The surface covered by the binder was a patch of helix ends and adjoining loops, rich in glutamate and glycine, on a uracil-DNA glycosylase-like domain-containing protein from Actinomycetota. The binder was a nanobody, numbered here sequentially along its chain rather than by an antibody scheme.

Target sequence: MDRERFVRRLASVEIGTTFNFYRDGDGADVRRRRLRAYLEERAGAELLLVGEAAGYRGARVSGIPFTSERQLTGSGPAEATATIVQGTLGELGLEAVCWNVVPTHPGTASSNRRPTRAEVAAGRPFLVEIASGRRIVAVGRLAAEATGAAYLRHPSHGGAAEFRAGLLRFAAGGRL

Starting nanobody: EVQLVESGGGLVQAGGSLRLSCVASGIILSKRYLAWYRQPPGNERDWVATINVTRIRYADSVKGRFTVSRDNAKNTLYLQMNSLEPEDTATYYCWDQANNIWGQGTLVTVSS

This is the structural model for those sequences.
Amino acid sequence: MDRERFVRRLASVEIGTTFNFYRDGDGADVRRRRLRAYLEERAGAELLLVGEAAGYRGARVSGIPFTSERQLTGSGPAEATATIVQGTLGELGLEAVCWNVVPTHPGTASSNRRPTRAEVAAGRPFLVEIASGRRIVAVGRLAAEATGAAYLRHPSHGGAAEFRAGLLRFAAGGRL
Amino acid sequence: EVQLVESGGGLVQAGGSLRLSCVASGIILSKRYLAWYRQPPGNERDWVATINVTRIRYADSVKGRFTVSRDNAKNTLYLQMNSLEPEDTATYYCWDQANNIWGQGTLVTVSS
Repeated sequence: MDRERFVRRLASVEIGTTFNFYRDGDGADVRRRRLRAYLEERAGAELLLVGEAAGYRGARVSGIPFTSERQLTGSGPAEATATIVQGTLGELGLEAVCWNVVPTHPGTASSNRRPTRAEVAAGRPFLVEIASGRRIVAVGRLAAEATGAAYLRHPSHGGAAEFRAGLLRFAAGGRL
Repeated sequence: EVQLVESGGGLVQAGGSLRLSCVASGIILSKRYLAWYRQPPGNERDWVATINVTRIRYADSVKGRFTVSRDNAKNTLYLQMNSLEPEDTATYYCWDQANNIWGQGTLVTVSS
């Protein structure tokens, strides 16, 4: 993967009415630099965790899927899902790259909405490229439907224990 | 309480070697995603190496010169640094992803 070209393409894409935090808003340059570094660090990861879309307290600010600004810098927004996902990967000793079916943010600076089918389709070329050479697990139902990948219970709303157990089973034997 | 304590830094001449240690308490290192990072003077932290349950991976700048290992009996992660160059001068940190915890760091200075 040519990481520079990938990030440039991502920063120039229009995905419906979603907010492209790699192009727009304060800190877009920082988010692009972070994503390039993240992709280098995780270049050898054999696991891909794919979620639905960026969240307004998570990747919209941090630029890294399933990762909050609080986790990266010690300040700024925290996101419970990001904390659970990164904590669980660390506890299980799993190296993974995280992604979203919609790599931009559907919603406002203070809210999320469900992405449209057209937005999911527009995000797919980026997902296909990230997924190359990796075992994919879908976090949540929209991601599972969009990818056809093995389903993993989303950790929100009391799902953390099921998420952990499912991820462990997937890593150990490829079955969920 | 989870703690990570790095040691083994110091002054070394170019071409020399050092071994850094990261001693953990409150966690079992052999089952963790852990990493070494370094922060050169006046710069951001850079990724050096990652160890998980199945693999060890290195940044291109250190590959072939640095080796990560662990001693499960001592709950200690090591970074063996060989063929050191002045560009390796930095404070070296270990990191536990699960708890998002960093050690205090150990300074390595490579003189020419």

All structures and binding effects were model predictions, and experiments might show otherwise.

At the start, the nanobody's CDR1 placed Y33 against target G90, G93, L94 and E95. In CDR2, R55 and R57 formed salt bridges with target E46 and E95, respectively. CDR3 reached target Q71, Q86, G90 and E91, while framework residues Y37 and W47 met target E41. Each mutant was compared with the parent sequence, meaning the best design up to that point, and all changes were in the nanobody.

## Mutant 1: R32N+A98R

Binding-wise, the R32N+A98R mutant was predicted to be severely impaired. R32 in CDR1 had only grazed the target, whereas A98 in CDR3 had rested against target G90 and E91. The mutant had no reliable docking position. Arginine may have been too bulky for the alanine's place, although the loss of R32 could also have mattered.

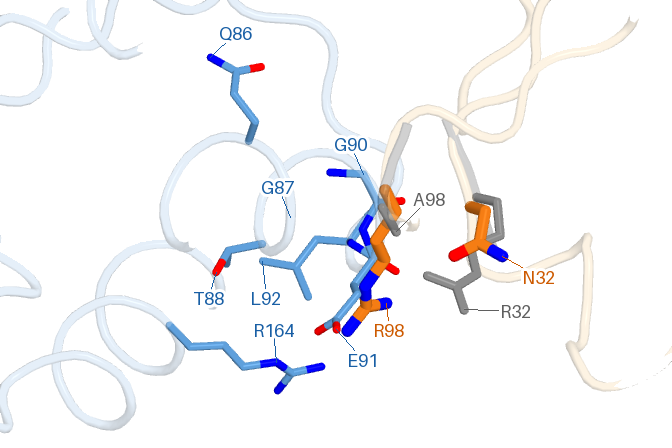
A98R and R32N laid onto the parent's pose near target G90 and E91, with old side chains gray, new ones orange and target residues blue. In every panel, a dashed line is a polar contact in that particular model; only those that persist from model to model count as bonds in the text.

## Mutant 2: K31N

The predicted effect of K31N on binding was an improvement. This CDR1 position brushed target E91, L92 and G93 both before and after. Elsewhere, nanobody N52 gained a hydrogen bond to target E95, and Q97 gained one to target R42, so the benefit may have been indirect. K31N entered the parent sequence.

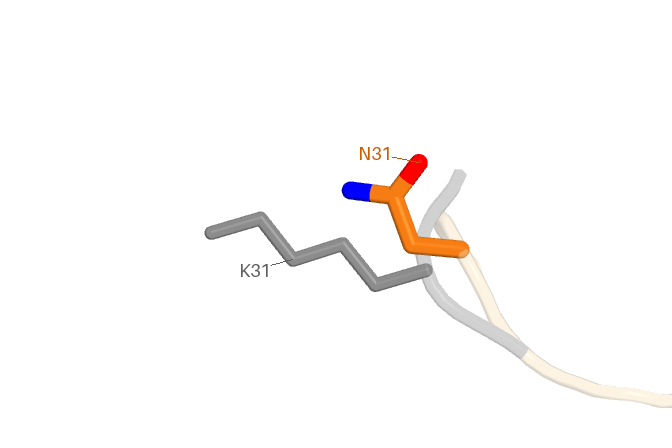
K31N, with no target residue close enough to be drawn.

## Mutant 3: L29I+L34M

Carrying L29I+L34M, the binder was expected to attach more firmly. Neither CDR1 position held a steady contact with the target, before or after, so the contacts did not explain the gain. These conservative hydrophobic changes may have adjusted the loop's internal packing. Both were kept.

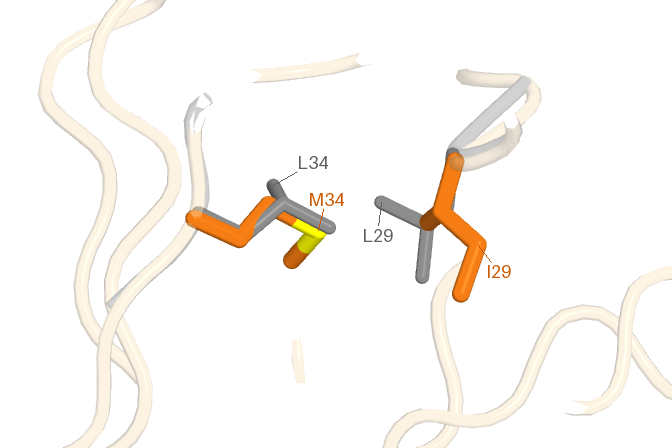
L29I and L34M, with no target residue near enough to show.

## Mutant 4: N31F+V53I+R57K

When N31F+V53I+R57K was modeled, the complex was greatly destabilized. N31 had been peripheral, but V53 had lain against target G93, sharing a backbone hydrogen bond with it. R57 had joined the backbone of target E41 to the carboxylate of E95. No dependable arrangement emerged, and the added bulk at 31 and 53 could not be separated from the shorter side chain at 57.

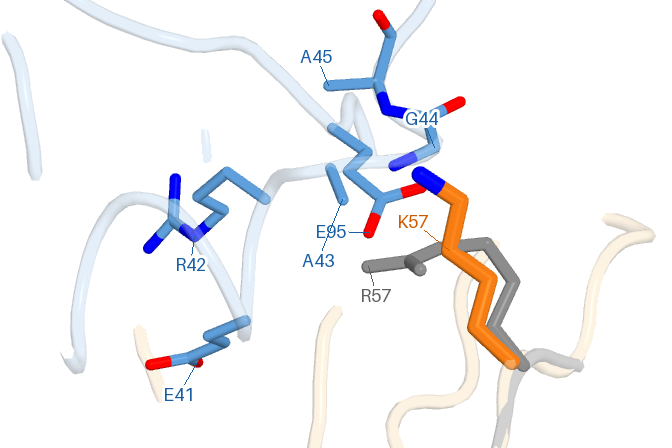
R57K laid onto the parent's pose beside target E41, G44 and E95.

## Mutant 5: R32N+R57K+N100Q

In predicted binding, the R32N+R57K+N100Q mutant was badly impaired. Besides altering the marginal R32 and the bridging R57, it lengthened N100 in CDR3, which had hydrogen-bonded to the backbone of target Q71. The binder could not be placed with confidence. Each change retained some polar character, but together they may have disturbed the reach that those bonds required.

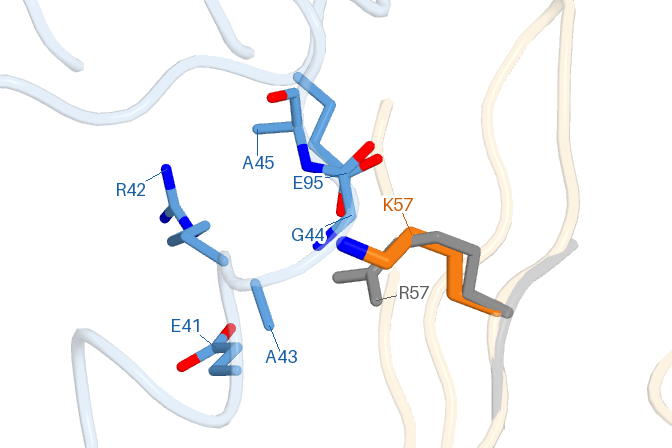
R57K superimposed on the parent's pose, with target E41, R42, G44 and E95.

## Mutant 6: Y33N+R57K

The computed effect of Y33N+R57K on binding was a reduction. N33 kept the backbone hydrogen bond with target G90 and added bonds to the backbone of L89 and L94, but lost the tyrosine's bond to R42 and its packing against L94 and E95. K57 still bridged target E41 and E95, without the arginine's packing on G44 and E95.

Nanobody N52, R55 and Q97 also lost polar contacts, and D60 came close to the like-charged target E40. The smaller side chains seemed to preserve the docking position while filling it less well.

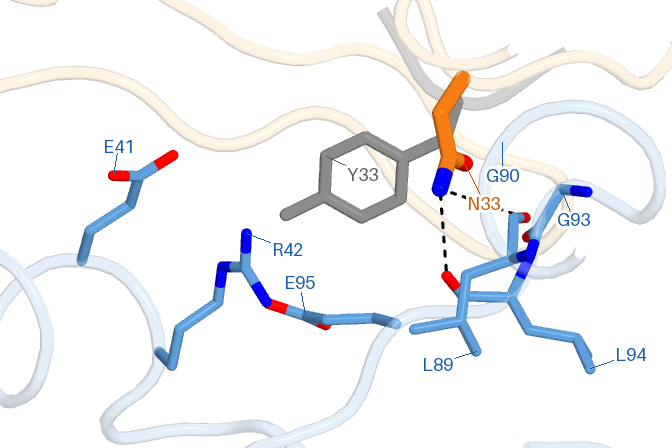
Y33N among target R42, L89, G90, L94 and E95.

## Mutant 7: T50K+R57T+N100L

With T50K+R57T+N100L, the binder was predicted to attach far less firmly, and its placement became uncertain. T50 in CDR2 had lightly touched target E41 and E95, so a lysine there might have supplied a useful charge. However, threonine could not reproduce the salt bridge of R57, and a leucine side chain could not hydrogen-bond to target Q71 as N100 had. Any of the changes could have contributed.

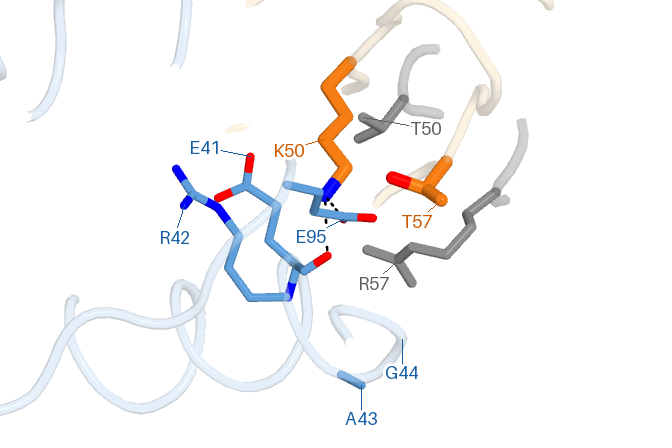
R57T and T50K near target E41, G44 and E95.

## Mutant 8: N52T+R55W

Modeling N52T+R55W left the complex strongly destabilized, with no trustworthy pose. N52 had hydrogen-bonded to target E95, while R55 had bonded to the backbone of G44 and formed salt bridges with E46 and E95. A bulky, neutral tryptophan was probably a poor partner for those carboxylates, though it was not tested alone.

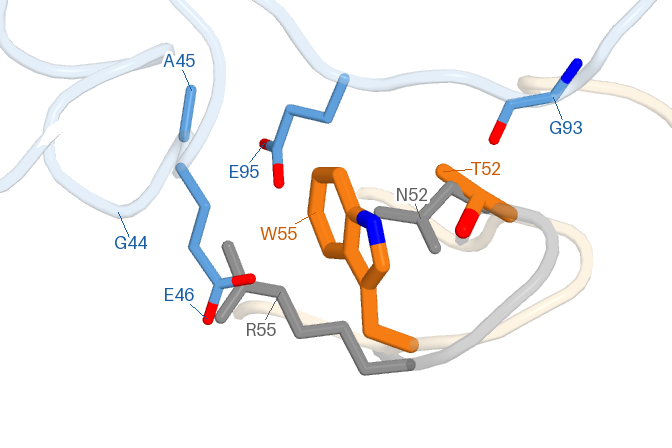
R55W and N52T laid onto the parent's pose near target G44, E46 and E95.

## Mutant 9: N31D+N100S

Binding by the N31D+N100S mutant was predicted to be impaired. D31 made a backbone hydrogen bond with target G93, and nanobody Y33 gained a bond to target E41. On the other hand, S100 touched target Q71 without the asparagine's hydrogen bond, and R57 lost its packing on target E95. The missing bond, or the extra negative charge near an acidic surface, may have outweighed the gains.

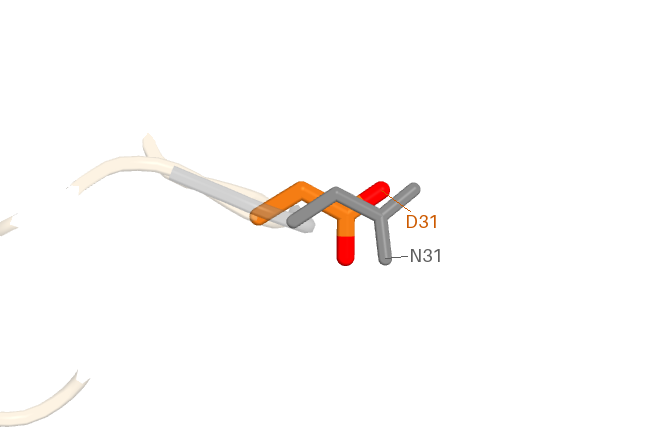
N31D, with no target residue within drawing range.

## Mutant 10: Y33R+Q97R

The modeled effect of Y33R+Q97R on binding was a large reduction, and no convincing complex formed. Y33 and the CDR3 residue Q97 had both hydrogen-bonded to target R42 and lain against G90, with Q97 also bonding to Q86. Although the patch was acidic overall, these positions faced an arginine, which plausibly repelled the new positive charges.

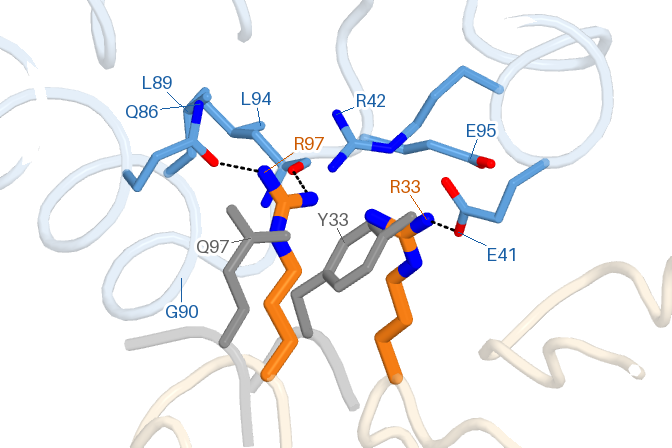
Y33R and Q97R near target R42, Q86 and G90.

## Mutant 11: I28D

Carrying I28D, the binder was expected to hold much less firmly. Neither residue at this CDR1 position made steady contact with the target. Elsewhere, N52 lost its bond to target E95, while R57 gained one to the backbone of target E40 and nanobody D60 approached that same acidic residue. Replacing a hydrophobic side chain with a charge may have unsettled the loop, but the contacts explained little of so large a loss.

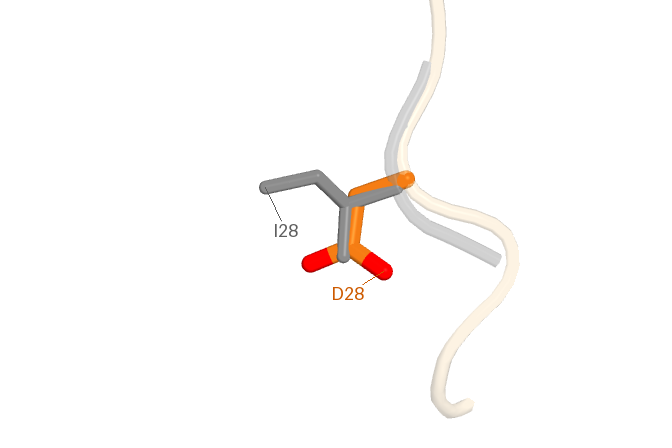
I28D, with no target residue close enough to appear.

## Mutant 12: N52D

When N52D was modeled, the complex was sharply destabilized. The asparagine's amide had hydrogen-bonded to target E95, whereas the similarly sized aspartate pressed a negative charge against it. Nanobody Y33 gained a bond to target E95 and packing on R42 while leaving L94, and A98 reached target G87. Repulsion between the carboxylates was the likeliest cause of the loss.

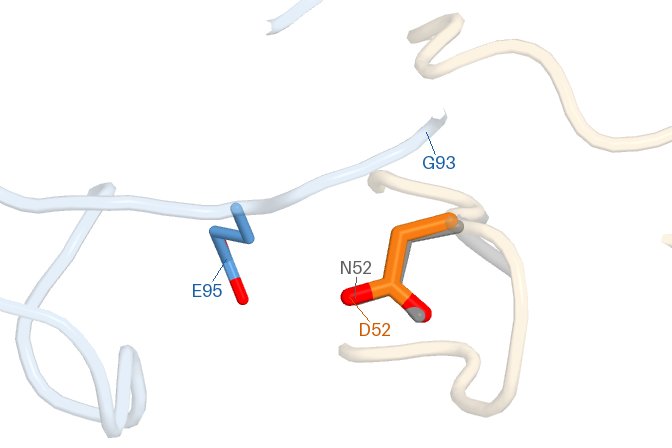
N52D beside target G93 and E95.

## Mutant 13: Y33K

For predicted binding, the Y33K mutant was heavily impaired, and it had no reliable pose. The tyrosine had spread across target G90, G93, L94 and E95 while hydrogen-bonding to R42. This isolated change suggested that a flexible, positive chain could not replace a broad ring with a polar tip.

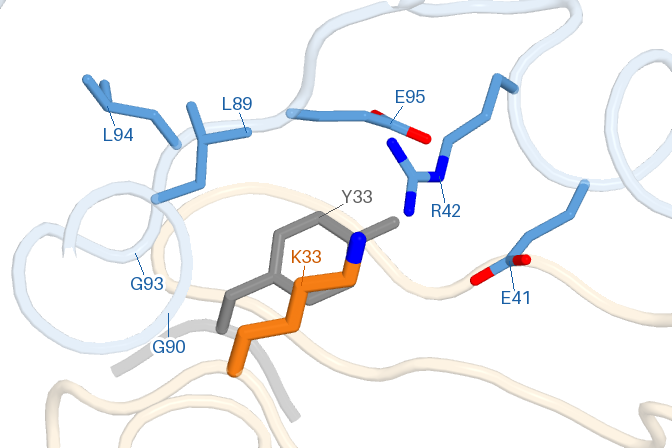
Y33K surrounded by target R42, G90, G93, L94 and E95.

## Mutant 14: Y33G+A98S

The predicted effect of Y33G+A98S on binding was a steep reduction, with the docking position left unresolved. Glycine removed the whole ring from position 33, and serine added a hydroxyl where A98 had lain against target G90 and E91. The missing ring was a likely cause, given the earlier changes there, but A98S may have contributed.

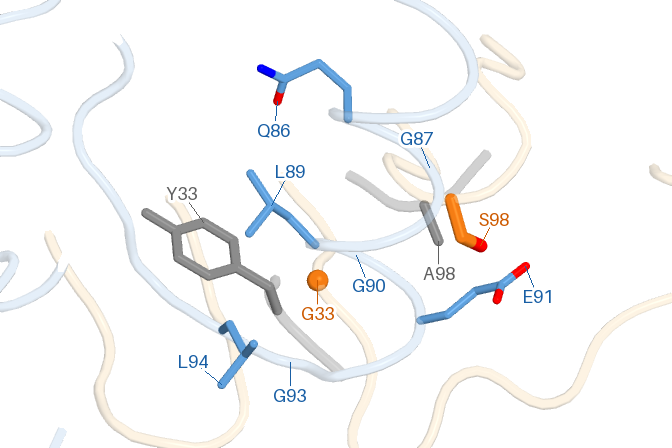
Y33G and A98S near target G90, E91, G93 and L94.

## Mutant 15: N52S+N99K

With N52S+N99K, the binder was predicted to attach much more firmly. S52 gave up the asparagine's hydrogen bond and merely skimmed target G93 and E95, while position 99 in CDR3 remained without steady contact. Y33 gained packing on target R42 and A98 on G87, but R55 lost its salt bridge to E46 and R57 its packing on E95.

The contacts did not account for the size of the gain. A smaller neutral residue at 52 may have fitted better, or K99 may have complemented the acidic surface from a distance. Both changes were carried forward.

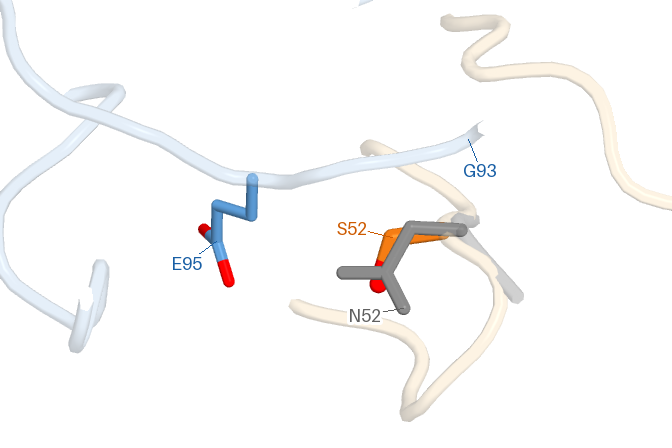
N52S next to target G93 and E95.

## Mutant 16: V53R+I56T+W95Y

In the model of V53R+I56T+W95Y, the complex was stabilized. R53 kept the valine's contacts with target G93 and added a hydrogen bond to the backbone of L92. Position 56 in CDR2 made no steady contact either way, and nanobody Y95 in CDR3 lost the tryptophan's faint touch on target R42.

Y33 bonded to target E41 while losing packing on R42 and L94. S52 and R55 settled against target E95, with R55 losing its packing on G44. The arginine's longer reach offered a plausible explanation, though it was not isolated. All three changes joined the parent sequence.

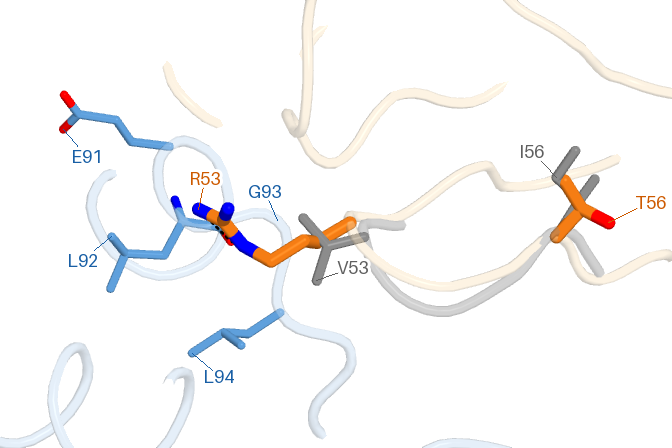
V53R and I56T, with target E91, L92, G93 and L94.

## Mutant 17: S52G+R53V

Binding-wise, the S52G+R53V mutant was computed to be impaired. G52 no longer rested against target E95, and the return to valine removed the bond to target L92. Y33 also lost its bond to target E41, and R55 its packing on E95. This was consistent with useful roles for S52 and R53, without distinguishing between them.

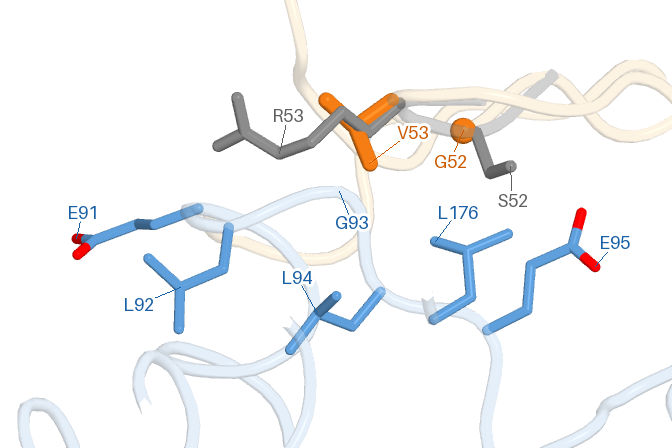
R53V and S52G near target L92, G93 and E95.

## Mutant 18: R57Y

The expected effect of R57Y on binding was a major reduction, and no credible pose remained. Arginine had bonded to the backbone of target E41, lain across G44 and paired with E95. Tyrosine offered bulk and a hydroxyl but no positive charge, suggesting that the arginine's charge and shape were important here.

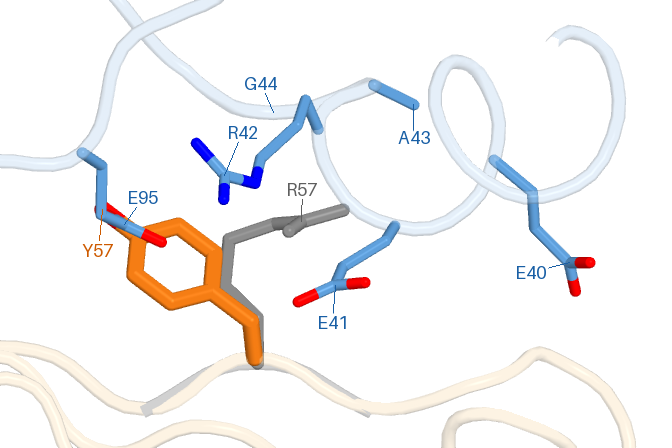
R57Y laid onto the parent's pose near target E41, G44 and E95.

## What the target favored

The best design was mutant 16, predicted to bind far better than the start and with a confidently modeled interface. It carried L29I+K31N+L34M+N52S+V53R+I56T+W95Y+N99K.

Final nanobody: EVQLVESGGGLVQAGGSLRLSCVASGIIISNRYMAWYRQPPGNERDWVATISRTRTRYADSVKGRFTVSRDNAKNTLYLQMNSLEPEDTATYYCYDQAKNIWGQGTLVTVSS

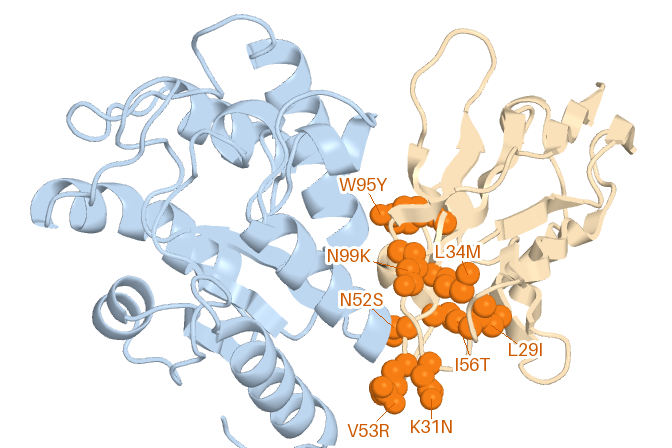
The final complex, with the target pale blue, the binder pale orange and side chains that differed from the start as orange spheres.

The predictions favored tyrosine at nanobody position 33, covering the target's glycine-rich helix end and hydrogen-bonding to E41 and R42. Around target E95, they favored arginines at 55 and 57 and a small, neutral serine at 52, with R53 reaching the backbone of target L92. In CDR3, the preferred design retained polar amides at 97 and 100 and a compact alanine at 98, although these were never varied alone. Framework Y37 and W47 supported target E41, and nanobody E44 paired with target R33.

The clearest changes to avoid were an acid at 52, lysine at 33, tyrosine at 57 and an acid in place of the hydrophobic I28. Positive charge seemed to suit positions facing the target's carboxylates or backbone, but not those facing R42. Residues with little or no target contact also mattered, with the predictions favoring N31 and the hydrophobic pair I29 and M34 in CDR1.